Antibody substitutions against a transthyretin-like family protein

The target is a transthyretin-like family protein from Spiruromorpha, or possibly one domain of it: MRKQSFEIHGQFMCGEKPLHRAAIELWDDERSLLKSIIYILMQRRGPNDAYLARTNTNEYGEFTINATYQSETKVNPYIYVYHRCDADELPISKSRPKFKLWRTFVVKIPEKYVYDGDQALQQFDLGVYNLQFQFAVNFFFLSNNVKLI

The starting antibody Fv, numbered sequentially along each chain: VH: DVQLQESGPSLVKPSQTLSLTCSVTGDSISSDSWSWIRKFPGNRLEYMGYVFTPRRTHYNPSLKSRISITRDTSKNQYYLDLNSVTTEDTATYYCANLNKGYWGQGTLVTVSA VL: DIVLTQSPATLSVTPGNSVSLSCRASQSIEEYLHWYQQKSHESPRLLIKYATELESGIPSRFRGRGRGTRFRLSINSVETEDFGMYFCQQAYRLTRTFGGGTKLEIK

Predicted starting complex, target first:
């Protein structure tokens, strides 16, 4: 079993507003290469992926998330982000009106930021992103989970 | 318990650089953002800036040409440097973690010839 | 910059009475308003986050309300320990701004 460590930090804005309480989940992609490509293109978690960690952005829109994970092979970490930047304009479900849509996206962690042992030697700095950006195809998650708000 | 303590000179001459240290105990500075705020005579508070990582800082635009906030995680300290001070920079300077609501006791710095 | 206007500048009250302090923002800041108390020779003390969320250890006689541009801090049955300065602070932009304060003093 190999201990592998990685750390990511970044900052999310919604225009000029720091995006507070965006949810960031850290996962290991345990799929075959083809299935990994499909799920990344669909901005989705795989059904057998391993959950590693969770955090939320602070009042400055900043986050730091890390993990040490044991696996027989090299891990393929990614983050799954849930947020409500410009989400008040999204439709409300008629059948589940207490649930709100969250915008979501996936960011793969470059392999070079995954280190053997208990320490990430170099952290992946995602940078500063204005989450008003739009993909050609956007993805959503429906939830009433207070922890995501 | 988390404690923040400002240290540095209480008197600085105009045109010099004001340098202050914040010593933090009870929490690590390496994974959060740490700020400087000042209170002028007359009780006006001004946010000065914060440091998150060595490459990730934010400064109040009114101070951006004069201010630098840095940190030393091995000492668990972060620092304020304010260049080219004038008498208008006379204030009580606080270190703070605004995300968690932690504040230091404040230190009065007087800029006077 | 987001300007926060606090009123009144000074509020005189007899202990046991209730008061309400006002903070108005120059634009909507949603719920991103915090309230601080600062007594003489002390550091600011966070009372309320996000307009309404009372911080741990703060007496329940303190209550915050508001959203958007109009916010109030209420103190029910003022005690002698409550006298001092009260500041609002917005957390809607990276550049935080503070109100001018309300001095709560004994009548």
């Amino acid at each position: 079993m190999r201990k592998q460590s990685f750390e990511i930090h970044g900052q999310f804005m919604c225009g000029e507003k720091p995006l507070h309480r965006a949810a960031i989940e850290l996962w290991d992609d345990e799929r075959s290469l083809l299935k990994s490509i499909i799920y990344i293109l669909m901005q989705r978690r795989g059904p057998n992926d391993a959950y590693l960690a969770r955090t939320n952005t602070n009042e400055y829109g900043e986050f730091t998330i890390n993990a040490t994970y044991q696996s027989e092979t090299k891990v393929n970490p990614y983050i799954y982000v849930y947020h409500r930047c410009d989400a008040d304009e999204l439709p409300i479900s008629k059948s589940r009106p207490k649930f709100k849509l969250w915008r979501t996206f996936v960011v793969k962690i470059p392999e070079k930021y995954v280190y053997d042992g208990d320490q990430a030697l170099q952290q992946f700095d995602l940078g500063v992103y204005n989450l008003q950006f739009q993909f050609a195809v956007n993805f959503f998650f429906l939830s009433n989970n207070v922890k995501l708000i | 318990d988390v404690q923040l303590q400002e240290s540095g000179p209480s008197l600085v001459k105009p045109s010099q650089t004001l340098s202050l240290t914040c010593s933090v105990t009870g929490d690590s500075i390496s994974s959060d953002s740490w700020s400087w705020i000042r209170k002028f005579p007359g009780n006006r508070l001004e946010y000065m800036g914060y440091v998150f990582t060595p490459r990730r800082t934010h400064y109040n635009p009114s101070l951006k040409s004069r201010i630098s906030i840095t940190r030393d995680t091995s000492k668990n300290q972060y620092y304020l440097d304010l260049n080219s001070v004038t008498t208008e920079d006379t204030a009580t300077y606080y270190c703070a973690n605004l995300n968690k609501g932690y504040w230091g006791q404040g230190t009065l710095v007087t800029v006077s010839a | 910059d987001i300007v926060l206007t606090q009123s009144p500048a000074t509020l005189s009250v007899t202990p046991g009475n209730s008061v309400s302090l006002s903070c108005r923002a120059s634009q909507s800041i949603e719920e991103y308003l915090h309230w601080y108390q600062q007594k003489s020779h002390e550091s600011p003390r966070l009372l309320i986050k996000y307009a309404t969320e009372l911080e741990s250890g703060i007496p329940s006689r303190f209550r915050g309300r508001g959203r958007g541009t109009r916010f109030r801090l209420s103190i029910n049955s003022v005690e002698t320990e409550d006298f001092g300065m009260y500041f609002c602070q917005q957390a809607y932009r990276l550049t935080r701004t503070f109100g001018g304060g309300t001095k709560l003093e004994i009548k």

All structures and binding effects described here are computed predictions, and none has been measured.

1. What does VL p.Tyr50Leu/p.Leu94Phe do to the starting design? Predicted affinity is about the same, so the starting design remains the incumbent, the best so far. In CDR-L2, Tyr50 hydrogen-bonds to target His20 and Glu59, which leucine only grazes. In CDR-L3, Phe94 covers target Met13, Pro18 and Tyr60 as leucine does. Both substitutions may be tolerated, or their effects may cancel.

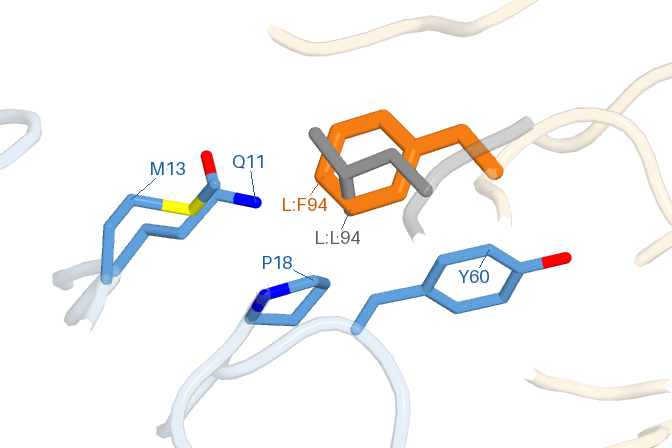
VL p.Leu94Phe is shown with the old side chain gray, the new one orange, and target Met13, Pro18 and Tyr60 blue. In every panel, a dashed line is a polar contact in that particular model; the text goes by what most predictions agree on, which may be fewer bonds.

2. How does VH p.Asn99Gln with VL p.Tyr50Trp fare? It is a better predicted binder and becomes the incumbent. In CDR-H3, the longer Gln99 keeps contact with target Asn58 and Tyr60 and also reaches target Glu59, hydrogen-bonding to its backbone. VL Trp50 lies against target His20 and Glu59 without tyrosine's hydrogen bonds. The added reach, the broader ring or both could be responsible.

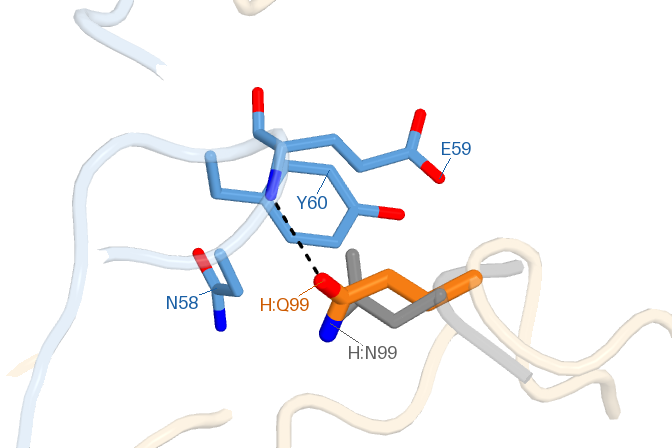
VH p.Asn99Gln is shown with target Asn58, Glu59 and Tyr60.

3. What follows from VH p.Phe52Lys with VL p.Tyr92Ala? Predicted affinity is far lower, and the incumbent stays. The substitutions remove aromatic rings that rest on target Glu62 from CDR-H2 and target Lys17 from CDR-L3. Lost packing is a plausible cause, but the variant cannot be placed reliably on the target.

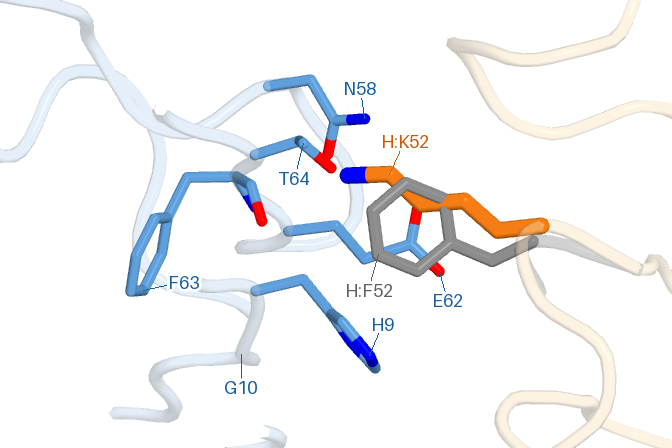
VH p.Phe52Lys is laid onto the earlier design's pose, near target His9, Glu62, Phe63 and Thr64.

4. What is the effect of VH p.Thr53Ser with VL p.Tyr92Leu? The modelled interface deteriorates sharply, and neither is kept. In CDR-H2, Ser53 skims target His9 as threonine does, while VL Leu92 still meets target Lys17. These similar contacts do not explain the drop.

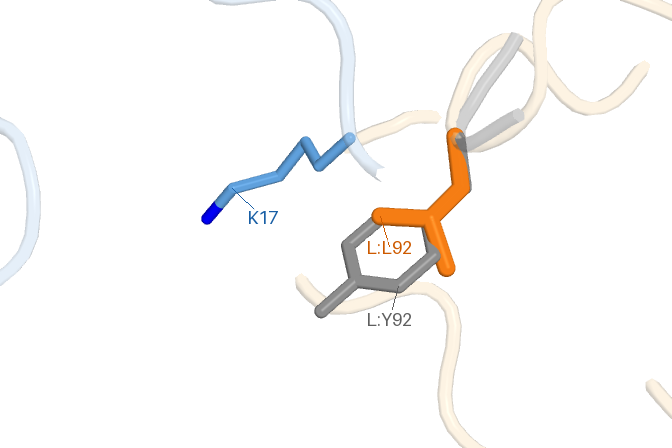
VL p.Tyr92Leu appears beside target Lys17.

5. How does VH p.Phe52His with VL p.Glu30Tyr compare? It is a much poorer predicted binder and is set aside. Histidine puts a smaller, more polar ring where phenylalanine meets target Glu62, and tyrosine in CDR-L1 cannot form glutamate's salt bridge to target Lys17. Either could matter, though the new contacts are too uncertain to read.

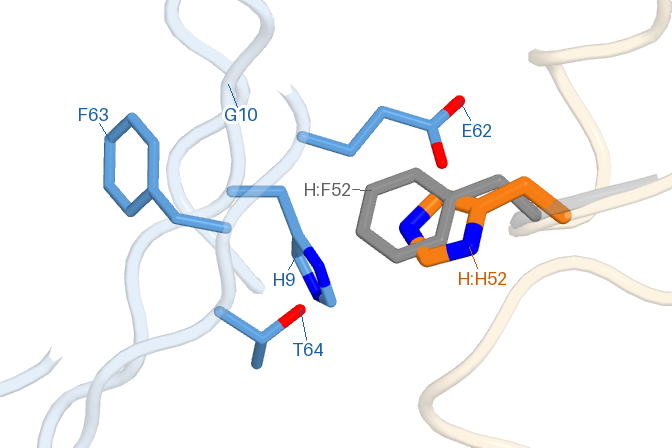
VH p.Phe52His is drawn with target His9, Glu62, Phe63 and Thr64.

6. What happens with VH p.Arg56Thr and VL p.Arg96Met? Predicted affinity hardly moves, and the incumbent stands. In CDR-H2, position 56 trades a salt bridge to target Asp125 for packing against target Gln11. In CDR-L3, Met96 keeps contact with target Tyr60 but loses the bridge to target Glu59. Gains elsewhere, including a hydrogen bond from VH Thr53 to target Asp125, may compensate.

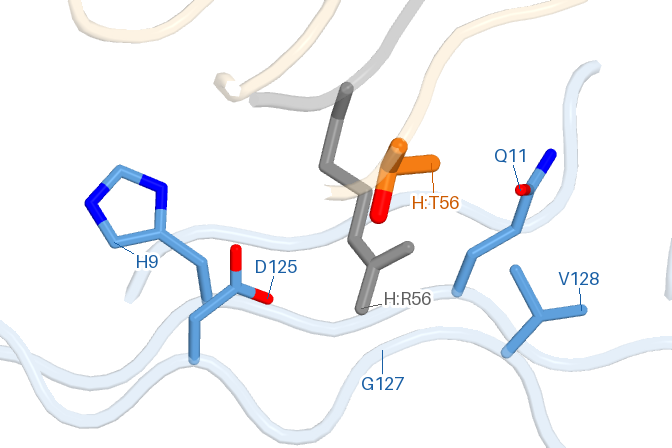
VH p.Arg56Thr is shown with target Gln11, Asp125 and Gly127.

7. Where does VH p.Phe52Gly/p.Leu98Arg lead? Predicted affinity falls steeply, so both are dropped. Glycine removes the ring lying on target Glu62, while arginine brings bulk and charge to a CDR-H3 site where leucine only brushes target Glu59 and Tyr60. With no dependable model of this complex, the cause stays open.

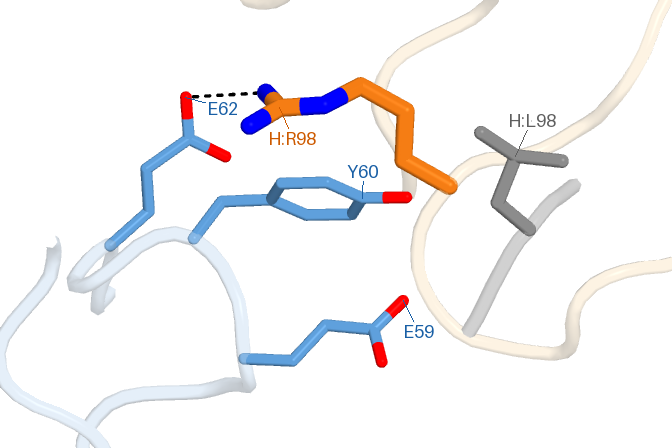
VH p.Leu98Arg appears with target Glu59, Tyr60 and Glu62.

8. What comes of VH p.Tyr50Pro with VL p.Tyr32His? This is a far poorer predicted binder, and the incumbent remains. In CDR-H2, Tyr50 hydrogen-bonds to target Gln11 and Glu62 and leans on target Tyr60. Proline lacks its hydroxyl and may distort the backbone. In CDR-L1, histidine shrinks the ring that meets target Lys17. The variant's placement is unresolved, and neither substitution can be singled out.

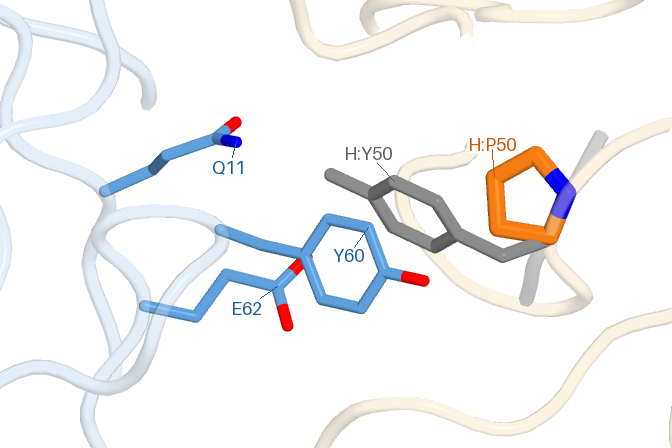
VH p.Tyr50Pro is drawn with target Gln11, Tyr60 and Glu62.

9. What does VH p.Ser33Ala do? The modelled interface holds level, and serine is retained. In CDR-H1, alanine preserves packing against target Tyr60 but loses the hydrogen bond to target Glu62. VH Arg56 gains a salt bridge to that glutamate, perhaps offsetting the loss.

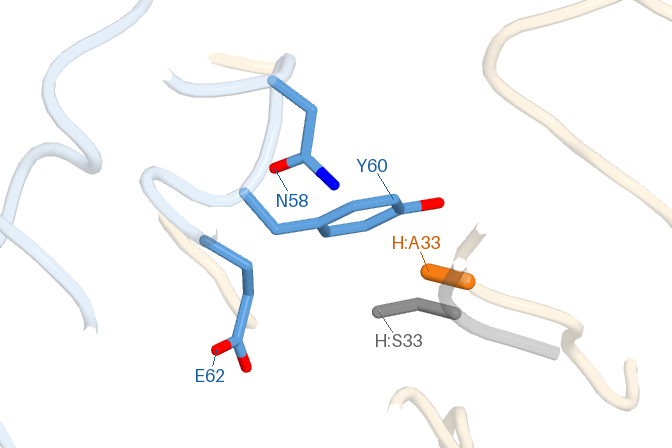
VH p.Ser33Ala is shown with target Asn58, Tyr60 and Glu62.

10. How does VH p.Arg55Asp fare? Predicted affinity is higher, making this variant the incumbent. The CDR-H2 arginine makes only glancing contact with target Asp125, and aspartate has no consistent partner on the target. Direct contacts do not explain the gain, which might reflect altered loop shape or charge balance.

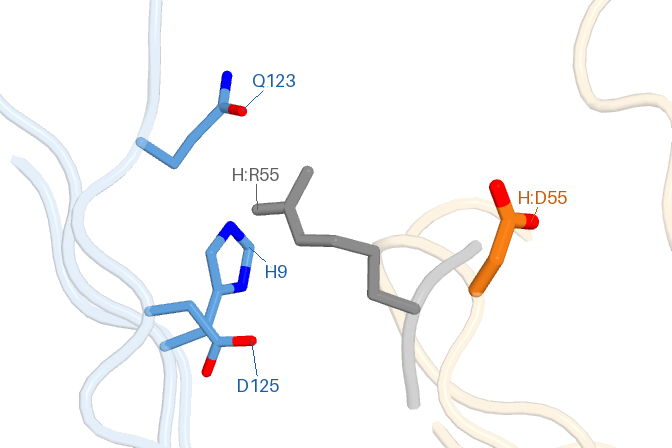
VH p.Arg55Asp appears with target His9, Gln123 and Asp125.

11. What results from VL p.Tyr32Leu/p.Trp50Tyr? The variant is a poorer predicted binder and is not kept. VL Leu32 still contacts target Lys17, and VL Tyr50 regains its hydrogen bonds to target His20 and Glu59. Broad aromatic surfaces may be worth more here than those bonds, although the contacts alone do not settle it.

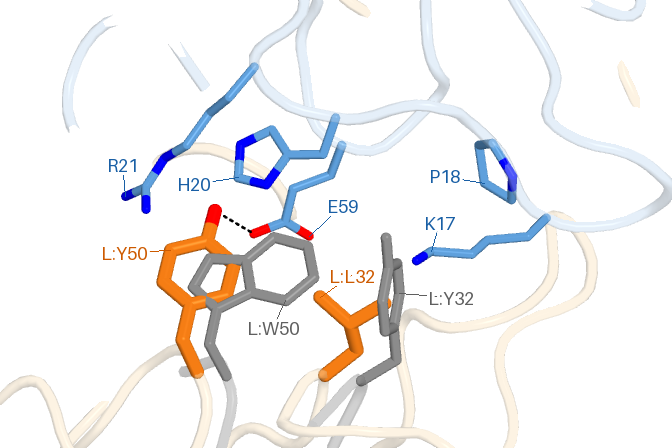
VL p.Tyr32Leu/p.Trp50Tyr is drawn with target Lys17, His20 and Glu59.

12. What is the effect of VH p.Arg56Ser? The modelled interface deteriorates, leaving the incumbent in place. Arginine bridges to target Asp125 and rests on target Gly127, whereas serine scarcely reaches target His9 and Glu62. New packing by VH Phe52 and Pro54 apparently does not cover the loss.

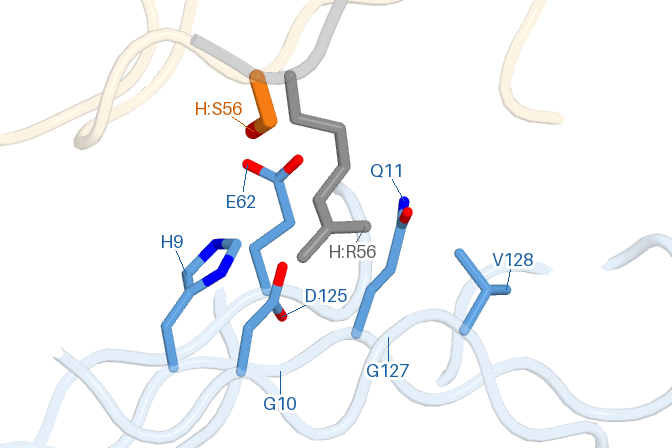
VH p.Arg56Ser is shown with target His9, Glu62, Asp125 and Gly127.

13. How does VL p.Trp50Glu/p.Glu53Tyr compare? Predicted affinity is lower, and neither is carried forward. Within CDR-L2, the salt bridge to target Arg21 passes from position 53 to Glu50, leaving Tyr53 without a lasting partner. VL Glu50 also hydrogen-bonds to target His20, but tryptophan's packing against target His20 and Glu59 disappears, which may be the cost.

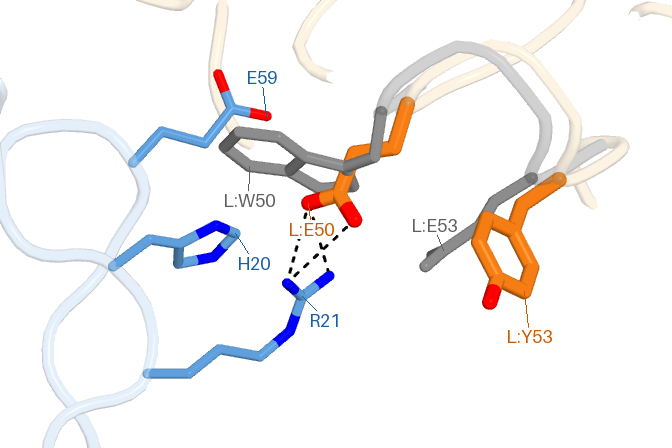
VL p.Trp50Glu/p.Glu53Tyr appears with target His20, Arg21 and Glu59.

14. What happens with VH p.Phe52Tyr and VL p.Arg93Gly? The pair gives a poorer predicted binder and is dropped. VH Tyr52 adds hydrogen bonds to target Thr64 and the backbone of target Phe63. In CDR-L3, glycine gives up arginine's salt bridge and packing with target Glu16 and may loosen the loop. Those losses could outweigh any benefit from the hydroxyl.

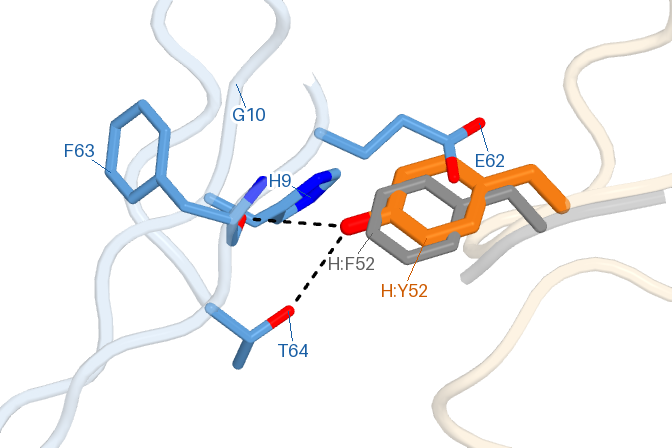
VH p.Phe52Tyr is drawn with target Glu62, Phe63 and Thr64.

15. What follows from VH p.Arg56Ser/p.Leu98Glu? The modelled interface improves, and this variant becomes the incumbent. VH Glu98 hydrogen-bonds to target Tyr60, which leucine hardly reaches, and VH Ser56 exchanges the bridge to target Asp125 for a hydrogen bond to target Glu62. Since serine alone lowers predicted affinity in variant 12, glutamate makes the difference in this background, plausibly through its new bond.

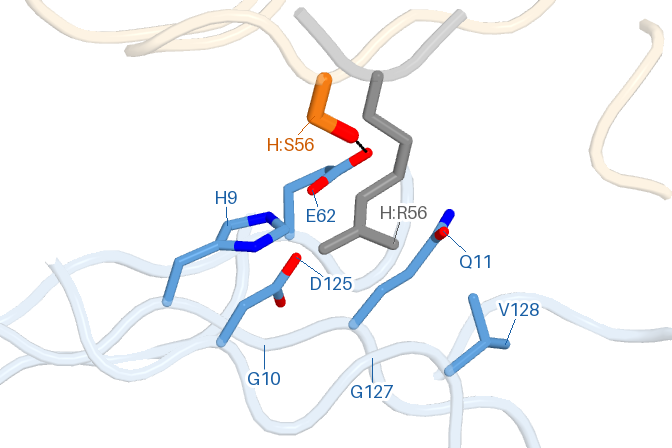
VH p.Arg56Ser appears with target His9, Gln11, Glu62 and Asp125.

16. What does VH p.Ser33Ile/p.Tyr50Arg do? Predicted affinity is much lower, and the incumbent stays. VH Ile33 touches target Asn58 and Tyr60 but loses serine's hydrogen bond to the former. VH Arg50 replaces hydrogen bonds to target Gln11 and Glu62 with a salt bridge to the latter. VH Gln99 also loses its packing against target Tyr60, suggesting crowding around that ring.

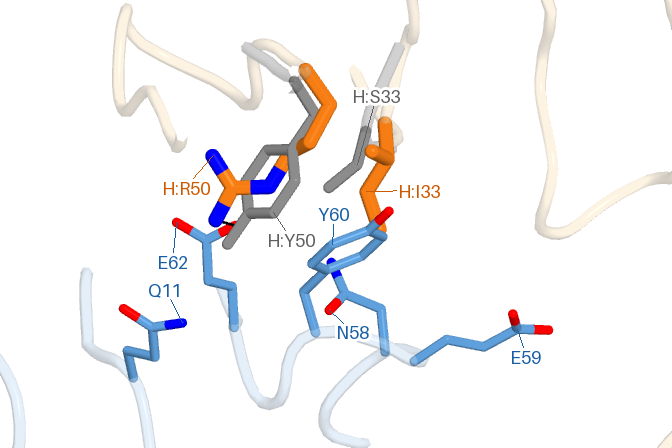
VH p.Ser33Ile/p.Tyr50Arg is shown with target Gln11, Asn58, Tyr60 and Glu62.

The best design overall is variant 15, a far better predicted binder than the start. It carries VH p.Arg55Asp/p.Arg56Ser/p.Leu98Glu/p.Asn99Gln and VL p.Tyr50Trp: VH: DVQLQESGPSLVKPSQTLSLTCSVTGDSISSDSWSWIRKFPGNRLEYMGYVFTPDSTHYNPSLKSRISITRDTSKNQYYLDLNSVTTEDTATYYCANEQKGYWGQGTLVTVSA VL: DIVLTQSPATLSVTPGNSVSLSCRASQSIEEYLHWYQQKSHESPRLLIKWATELESGIPSRFRGRGRGTRFRLSINSVETEDFGMYFCQQAYRLTRTFGGGTKLEIK

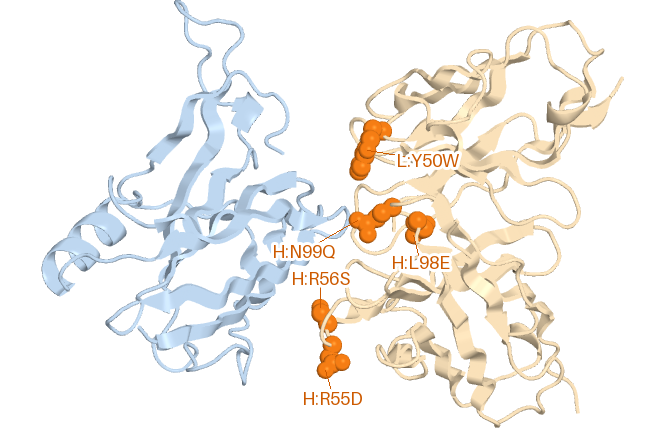
The final complex shows the target in pale blue, the binder in pale orange and the side chains that differ from the start as orange spheres.

The predictions favor surrounding target Asn58, Glu59, Tyr60 and Glu62 with aromatic rings and hydrogen-bonding groups. In VH, that means Tyr50, Phe52, Gln99, a small residue at 33, and Glu98 alongside Ser56. VH Asp55 helps without a stable target contact. In VL, they favor Trp50 against target His20 and Glu59, Tyr32 and Tyr92 against target Lys17, and the opposite charges that Glu30 and Arg93 offer target Lys17 and Glu16.

They disfavor VH Ser56 without Glu98, as well as variants that replace VH Tyr50 or Phe52, strip those VL tyrosines or charges, or add bulk beside target Tyr60. Most of these warnings come from paired substitutions, so they apply more firmly to the combinations than to any single position.